# Substitutions in a minibinder against a Vigna transposon-domain protein

The target was a putative plant transposon protein domain-containing protein from Vigna, and the sequence used may be a single domain of it. Its binding site was a patch of helices bordered by loops, with a mix of hydrophobic, polar and charged side chains.

Target sequence: MASSSGSKRIKTTASNTERGQRRKEKVYSDLFLTKDHQKHYSSVHKRKLLMERKVVVMPNDIPRFTNTIRRRNWSALTTYPAPANVEVVKEFYTNAKIFSRNADPFASYVRGRYVPFNADTINDFLNTNWQATDEPTDYETLLGDEIDYEAIEKTLCIPGGTFQRNRQEQPLHIRRSLLTPLSKFWMALMLANISPSSHVSDITTNRAIILYCILTRKSINLGKLIANEITTCAHAPQAKAPLGHPSLITHLCEQAGVDISTPPFEMPRKPIDMAYYTQFCLDEEDVPIQPPQSPRIHHRPQTSTPSSDPYQMTDM

Starting binder, 63 residues: MKYTEKDKKQIKKALKFIKKAKKKAEEDGDEDMADFIDAMERIIDADPLNYRFVVFTLKEELR

This is the structural model for those sequences.
């Protein structure tokens, strides 16, 4: 087996530790760090992208929301989504999987470029102005300590709303129908851009804690949360979940020097706006189940709403 | 600047939990879960304060 560590291959001139590399065949392929990564691609290639969403609201539309975005410096979180390069994202997730104990869990490799996705890199891209400390954030503290589930319920839910619990009385999730309109609006943004999920009928305990922290001014290291989500996605033990953060990953690859111009592209989903708030948050209509995104959006960022092309990039 | 003594104790407990969880996944022949658990341990190696996220995530995935 050729090289196994992707985190070292690209960084500098020293990144090329394979001596006879200049004119010889590539150690593995120009797309994959190792043979294991190449095998892994067939699993990743089948997974659909779960595209991010922009938020488009005026400041006075939902003041508690927009004031929180401004106070946390999360404006870029709501505006950055752009078309994702489908093959770049799949190569990124393929090479982000760890097959070696020495591999960096927050780095990937795409077309000759080391692509970091650690907390600082993501915070810089999102301009969150996060000040690193040695102390856990409030979010991290809540994950490790005894959790006050009643406080979470009172913050997120309409009167009487509670977690659903298993037979051992352990909280499992909160049904979306029990959330306040503001919580539903934040849930939409969170499930698209922070902690991606196509499961929109309820939120898990972890996601409830995220929303609780957002609404109660508790600290969250957004870049760190997203970095952990991307690593978790890259190693998901069941390869049926969609690939999250595809627009973010495309931007990070571009920043690392990857040419992202070659189709196909997938467009961000419909923006989260006042029509969304009125229809799905205030009027209590259920959000439609969101199927995995079809690759029918095939390229050209603007004009194409072309027909479906069920392409795996490998398209044999 | 440095992790508290409480944090050091909790990190050790987390690593023991992770070791037990990986051993069980291996006994069950679940290679994908064992790989996932290994990756979660690497997240702790990168930043030990991630132990809270890792333990919480594994408890959700394993039940």
């Amino acid at each position: 087996m050729a090289s196994s560590s992707g985190s070292k291959r690209i960084k500098t001139t020293a990144s090329n530790t394979e001596r006879g590399q200049r004119r010889k065949e590539k150690v593995y392929s120009d797309l994959f760090l190792t043979k294991d990564h190449q095998k892994h691609y067939s699993s990743v290639h089948k997974r659909k992208l779960l595209m991010e969403r922009k938020v488009v609201v005026m400041p006075n539309d939902i003041p508690r929301f927009t004031n929180t975005i401004r106070r946390r410096n999360w404006s870029a979180l709501t505006t950055y989504p752009a078309p994702a390069n489908v093959e770049v994202v799949k190569e990124f997730y393929t090479n982000a999987k760890i097959f070696s104990r020495n591999a960096d869990p927050f780095a990937s490799y795409v077309r000759g470029r080391y692509v970091p996705f650690n907390a600082d890199t993501i915070n810089d891209f999102l301009n969150t102005n996060w000040q690193a400390t040695d102390e856990p954030t409030d979010y991290e503290t809540l994950l490790g300590d005894e959790i006050d589930y009643e406080a979470i319920e009172k913050t997120l839910c309409i009167p009487g709303g509670t977690f659903q619990r298993n037979r051992q009385e352990q909280p499992l999730h909160i049904r979306r129908s029990l959330l306040t309109p503001l919580s539903k609006f934040w849930m939409a943004l969170m499930l698209a851009n922070i902690s991606p999920s196509s499961h929109v009928s309820d939120i898990t305990t972890n996601r409830a804690i995220i929303l609780y922290c957002i609404l109660t001014r508790k600290s969250i290291n957004l870049g760190k949360l997203i970095a952990n989500e991307i690593t978790t996605c890259a190693h998901a033990p069941q390869a049926k979940a969609p690939l999250g953060h595809p627009s973010l990953i495309t931007h990070l690859c571009e920043q690392a020097g990857v040419d992202i111009s070659t189709p196909p592209f997938e467009m961000p989903r419909k923006p989260i706006d006042m029509a969304y708030y009125t229809q799905f948050c205030l009027d209590e209509e259920d959000v439609p189940i969101q199927p995995p995104q079809s690759p029918r959006i095939h390229h050209r960022p603007q004009t194409s709403t072309p027909s479906s092309d069920p392409y795996q990039m490998t398209d044999m | 600047m440095k992790y508290t003594e409480k944090d050091k104790k909790q990190i050790k407990k987390a690593l023991k939990f992770i070791k037990k969880a990986k051993k069980k996944a291996e006994e069950d022949g679940d290679e994908d879960m064992a790989d996932f658990i290994d990756a979660m341990e690497r997240i702790i190696d990168a930043d030990p304060l991630n132990y809270r996220f890792v333990v919480f995530t594994l408890k959700e995935e394993l039940r």

No experiments back the structures or binding outcomes described here; all are predictions.

The binder engaged the target through its second and third helices. On helix 2, Phe36 lay against target Thr232, His235 and Pro237, while Arg42 reached target Ile98, Arg101 and Pro105. On helix 3, Asn50 and Phe53 met target Asn228, and Phe56 sat in a patch around target Leu143 and Ile147.

Each mutant was compared with the baseline, meaning the best design up to that point. Below, residues numbered 63 or lower are the binder's, and higher numbers are the target's.

## R42I and F56W

The predicted effect of R42I and F56W on binding was negative. Ile42 kept the loop packing of Arg42 and removed a positive charge near target Arg101. Trp56 hydrogen-bonded to the Leu143 backbone but lost the contacts Phe56 had made with Asn206 and Ile209, and nearby Glu60 lost its hydrogen bond to Asn206. The larger ring may have fitted poorly, though either substitution could have been responsible.

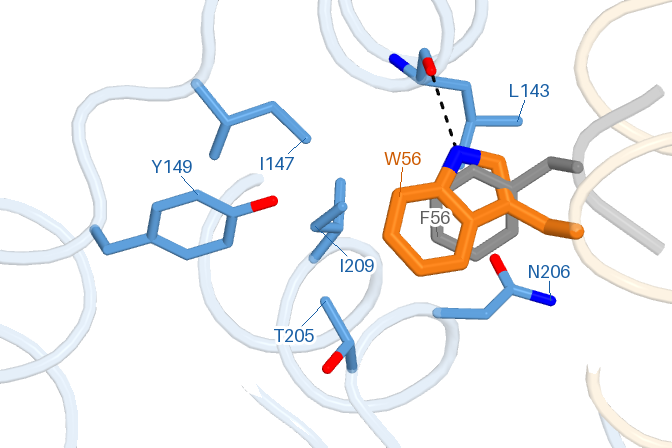
F56W, with the old side chain in gray, the new one in orange, and target residues including Leu143, Ile147, Thr205 and Asn206 in blue. The close-ups each come from a single predicted structure, whose polar contacts are dashed; only those that persist from model to model count as bonds in the text.

## K6Y and F53N

With K6Y and F53N introduced, the binder's predicted affinity fell sharply. Position 6, on helix 1, only grazed Asp145 as either lysine or tyrosine. Phe53 had rested against Asn228, whereas Asn53 made just glancing contact with it, Tyr139 and Leu143. The likelier cause was the loss of the ring, which probably left this part of the interface underfilled.

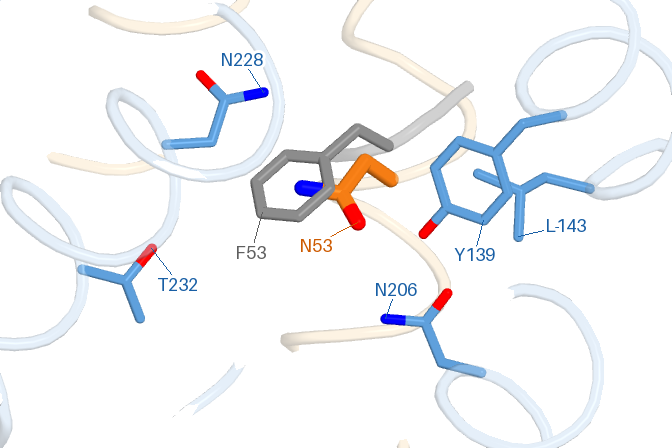
F53N near target Tyr139, Leu143 and Asn228.

## D32H and N50P

The D32H/N50P mutant looked like a much worse binder than the baseline in the predictions. His32, on helix 2, touched Pro237 just as Asp32 had. Pro50 leaned on Lys224 and gave up the hydrogen bond from Asn50 to Asn228, while Ala46 and Arg52 also lost packing. Proline has no hydrogen-bond donor and restricts the backbone, so it may have unsettled the start of helix 3.

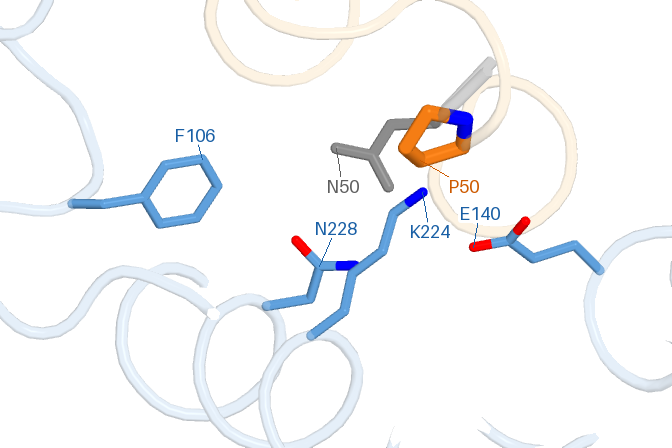
N50P beside target Phe106, Glu140, Lys224 and Asn228.

## M33K and A39S

The computed effect of M33K and A39S, both on helix 2, was neutral. Ser39 sat against His235 as alanine had. Lys33 lost the methionine's contact with Pro237, and Asp32 came away from that proline too, suggesting that these edge contacts contributed little. The baseline stayed as it was.

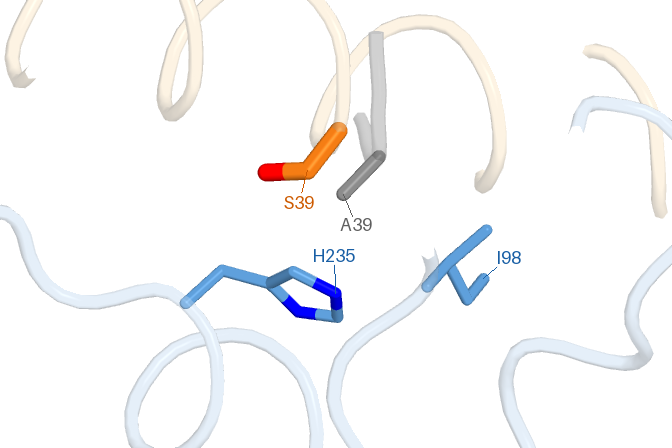
A39S with target Ile98 and His235.

## F36Y and F53R

With F36Y and F53R in place, modelled affinity dropped steeply. Tyr36 retained Thr232 and His235 but lost Pro237. Arg53 still touched Asn228, added Leu143 and formed a salt bridge with Glu229. A salt bridge does not always repay the cost of stripping water from charged groups, which may have been the trouble here, although the two substitutions were not tested separately.

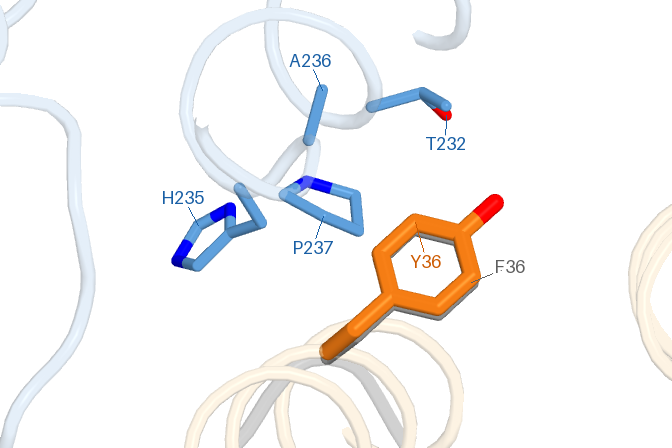
F36Y against target Thr232, His235, Ala236 and Pro237.

## N50L

The N50L mutant was predicted to be a worse binder than the baseline. Leucine exchanged the hydrogen bond to Asn228 for packing against Lys224, and Ala46 lost touch with Phe106. Leucine is close to asparagine in size but has no polar group, so this lone substitution suggested that target Asn228 preferred a hydrogen-bonding partner here.

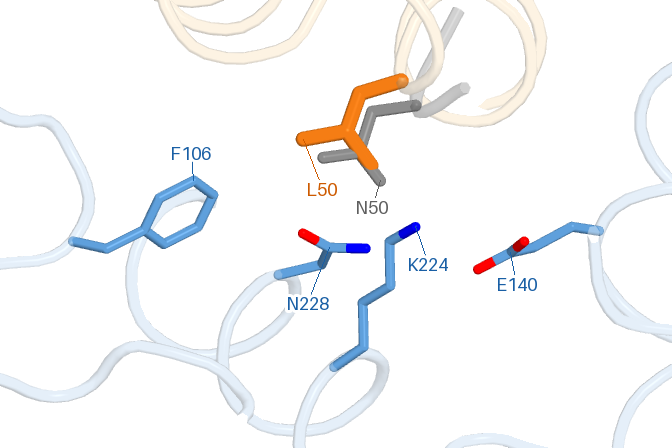
N50L among target Phe106, Glu140, Lys224 and Asn228.

## Q10N and F53Y

The predicted effect of Q10N and F53Y on binding was positive. Position 10, on helix 1, had no lasting contact with the target before or after. Tyr53 kept the ring against Asn228 and added hydrogen bonds to Glu229, Thr232 and the Asn228 backbone. Elsewhere, Glu61 reached Pro237, and Arg52 shifted from Pro136 and Glu140 to Thr141.

A hydroxyl suited these polar surroundings, but the gain could only be assigned to the pair. Both substitutions were carried forward into the new baseline.

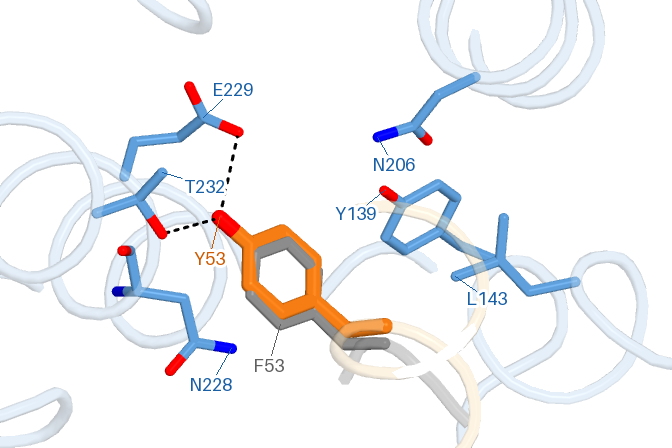
F53Y with target Asn228, Glu229 and Thr232.

## Y53T

With Y53T introduced, computed affinity fell a long way. Threonine lost all of the tyrosine's hydrogen bonds to the target and merely brushed Leu143 and Asn228. Farther off, Asp35 stopped packing against Lys97, and Glu61 lost a hydrogen bond to Gln238. Threonine also carries a hydroxyl, but its side chain was apparently too short to span the gap.

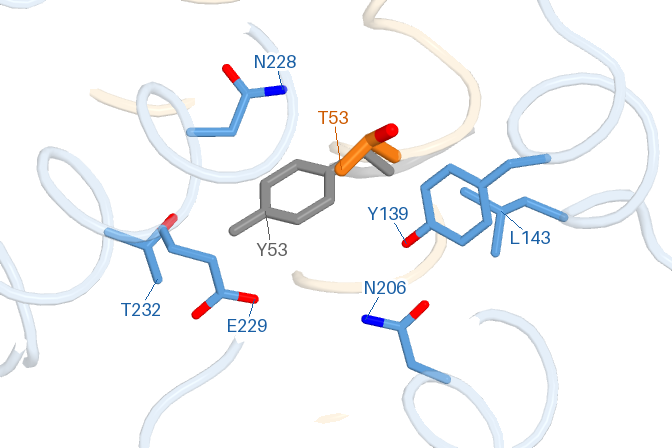
Y53T facing target Leu143, Asn228, Glu229 and Thr232.

## R52G

The R52G mutant looked like a better binder than the baseline in the modelling. Arg52, on helix 3, had lain against Thr141 and Leu143, while glycine scarcely reached Leu143. Although Ile43 lost Phe106, Lys6 gained a salt bridge with Asp145, Asn10 a hydrogen bond to the Gly144 backbone, and Arg42 one to the Ser100 backbone.

Glycine usually costs helix stability, but removing the long arginine may have let helix 1 settle closer to the target. R52G joined the baseline.

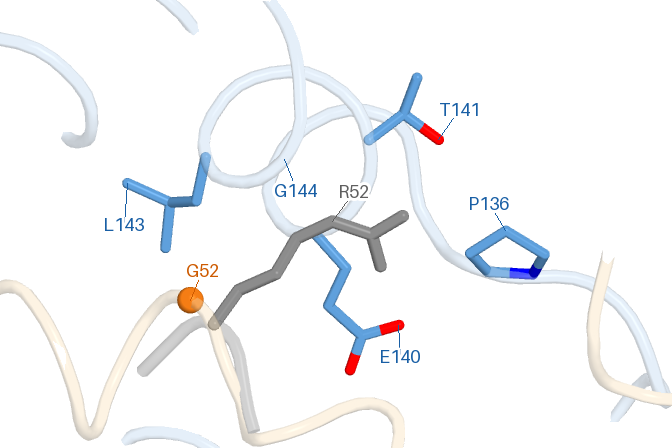
R52G beside target Glu140, Thr141, Leu143 and Gly144.

## A39L and R42A

The modelled effect of A39L and R42A on binding was strongly negative. In this baseline, Arg42 lay along Ile98, Arg101 and Pro105 and hydrogen-bonded to the backbone of Ser100, Arg101 and Ala103. Alanine kept only Pro105. Leu39 added Thr231 to its His235 contact, but Asn10, Met33 and Met40 each lost an interaction. Arginine is a good donor to exposed backbone carbonyls, so losing that hold on the loop was a plausible cause, perhaps compounded by the bulkier leucine.

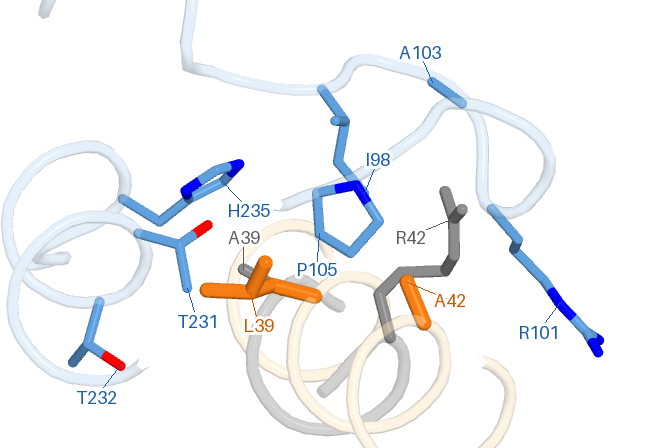
R42A and A39L with target Ile98, Arg101, Pro105, Thr231 and His235.

## A39Y and R42V

With A39Y and R42V introduced, predicted affinity fell. Tyr39 reached beyond His235 to Ile98, Pro105 and Thr231, hydrogen-bonding to the last. Val42 preserved the arginine's packing but none of its backbone hydrogen bonds. Glu41 and Asp45 gained salt bridges with Arg101, while Asp35 lost its own with Lys97. The extra packing may explain why this mutant suffered less than A39L/R42A.

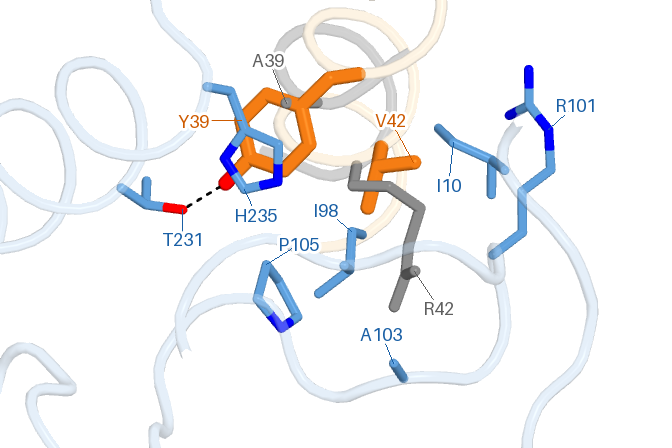
R42V and A39Y near target Ile98, Arg101, Ala103, Pro105, Thr231 and His235.

## Y53F and R63N

The Y53F/R63N mutant was predicted to bind neither better nor worse than the baseline. Phe53 stayed against Leu225, Asn228 and Glu229 without the tyrosine's hydrogen bonds, and at the C-terminus Asn63 lost the arginine's contact with Leu172. This suggested that, at least with Gly52 present, the ring mattered more than the hydroxyl. It was also a reason not to credit the earlier Q10N/F53Y gain to those hydrogen bonds alone. Neither substitution was kept.

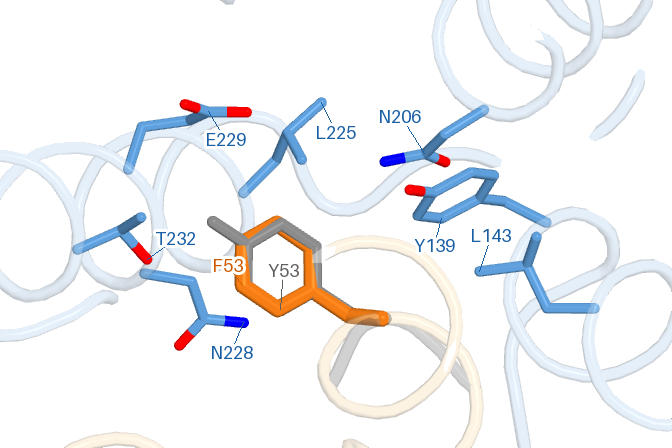
Y53F against target Leu225, Asn228, Glu229 and Thr232.

## F36M and D47S

The computed effect of F36M and D47S on binding was neutral. Met36 kept His235 and Pro237 but not Thr232. In the loop between helices 2 and 3, Ser47 replaced the aspartate's salt bridge to Lys224 with a hydrogen bond. Met1 and Ile43 gained some packing, and Arg42 lost its bond to Ser100. Each replacement seemed to do enough of the original's job, and the baseline was unchanged.

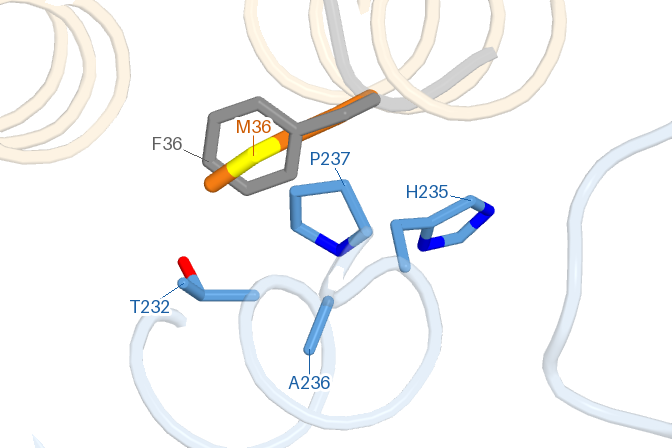
F36M beside target Thr232, His235, Ala236 and Pro237.

## F36W and Y53V

With F36W and Y53V introduced, expected affinity dropped sharply. Trp36 lost Thr232 but gained Ala236 and a hydrogen bond to the His235 backbone. Val53 touched Tyr139 and Leu143 while giving up everything the tyrosine had made with Leu225, Asn228, Glu229 and Thr232. Valine is shaped much like threonine, so the Y53T result pointed to position 53, without clearing the tryptophan.

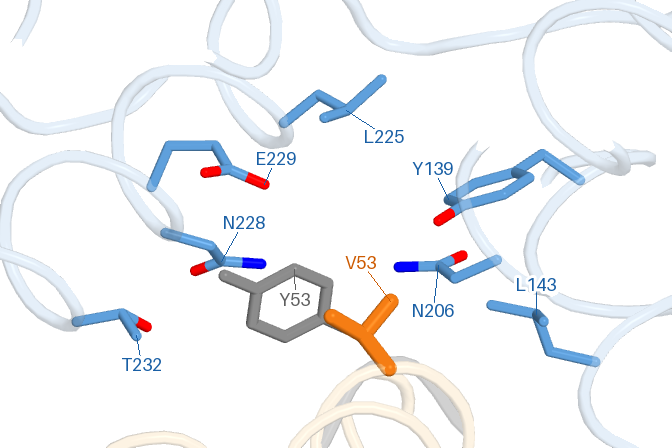
Y53V among target Tyr139, Leu143, Leu225, Asn228 and Glu229.

## N50S

In the predictions, the N50S mutant looked like neither a better nor a worse binder than the baseline. Serine hydrogen-bonded to Asn228 as asparagine had. Set beside the leucine and proline mutants, this suggested that the bond mattered more than which side chain supplied it. Asn50 was retained.

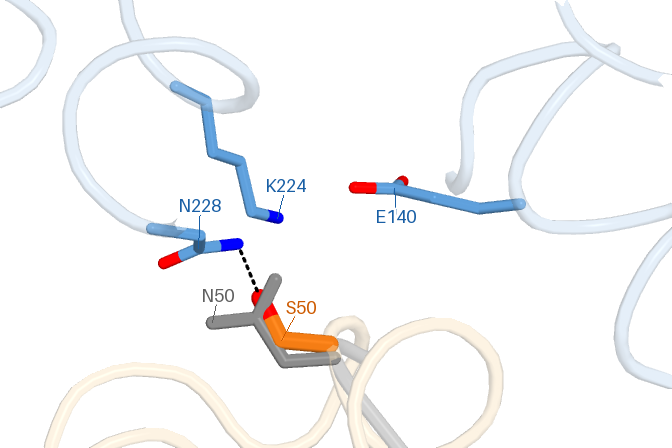
N50S with target Glu140, Lys224 and Asn228.

## The final design: Q10N, R52G and F53Y

The best design overall carried Q10N, R52G and F53Y. It was predicted to bind far better than the starting binder, and its interface was modelled with confidence.

Final sequence: MKYTEKDKKNIKKALKFIKKAKKKAEEDGDEDMADFIDAMERIIDADPLNYGYVVFTLKEELR

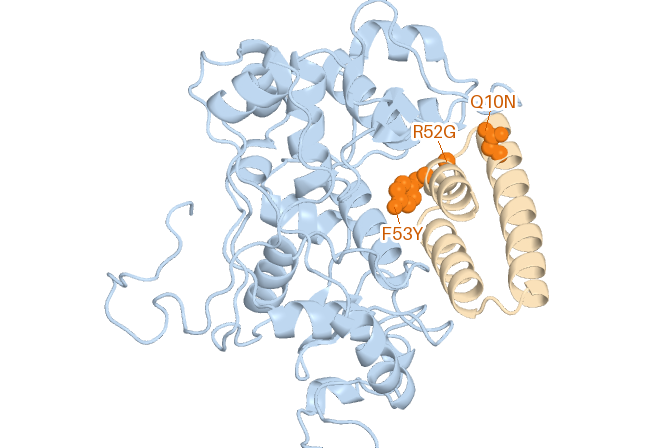
The whole final complex, with the target in pale blue, the binder in pale orange and the side chains that differ from the start as orange spheres.

## What this target wanted from a binder

The predictions most clearly favored an aromatic ring at binder position 53, lying against the target helix around Asn228. Tyrosine and phenylalanine both served, while every mutant with a short or charged residue there fared far worse. Position 50 did best with a small polar side chain, asparagine or serine, that could hydrogen-bond to Asn228. At position 52, glycine was favored over arginine, possibly because it gave Lys6 and Asn10 room to reach the target.

On the weaker evidence of paired substitutions, the predictions favored arginine at 42 for the backbone of the loop around target Arg101, phenylalanine at 56 for the patch by Leu143 and Ile147, and phenylalanine or methionine at 36 against His235 and Pro237. Alanine or serine sufficed at 39, and positions 33, 47 and 63 tolerated the changes tried.

The predictions argued against removing the ring at 53, placing leucine or proline at 50, and trading Arg42 for an aliphatic residue. New contacts were not enough to rescue any mutant that made one of those changes.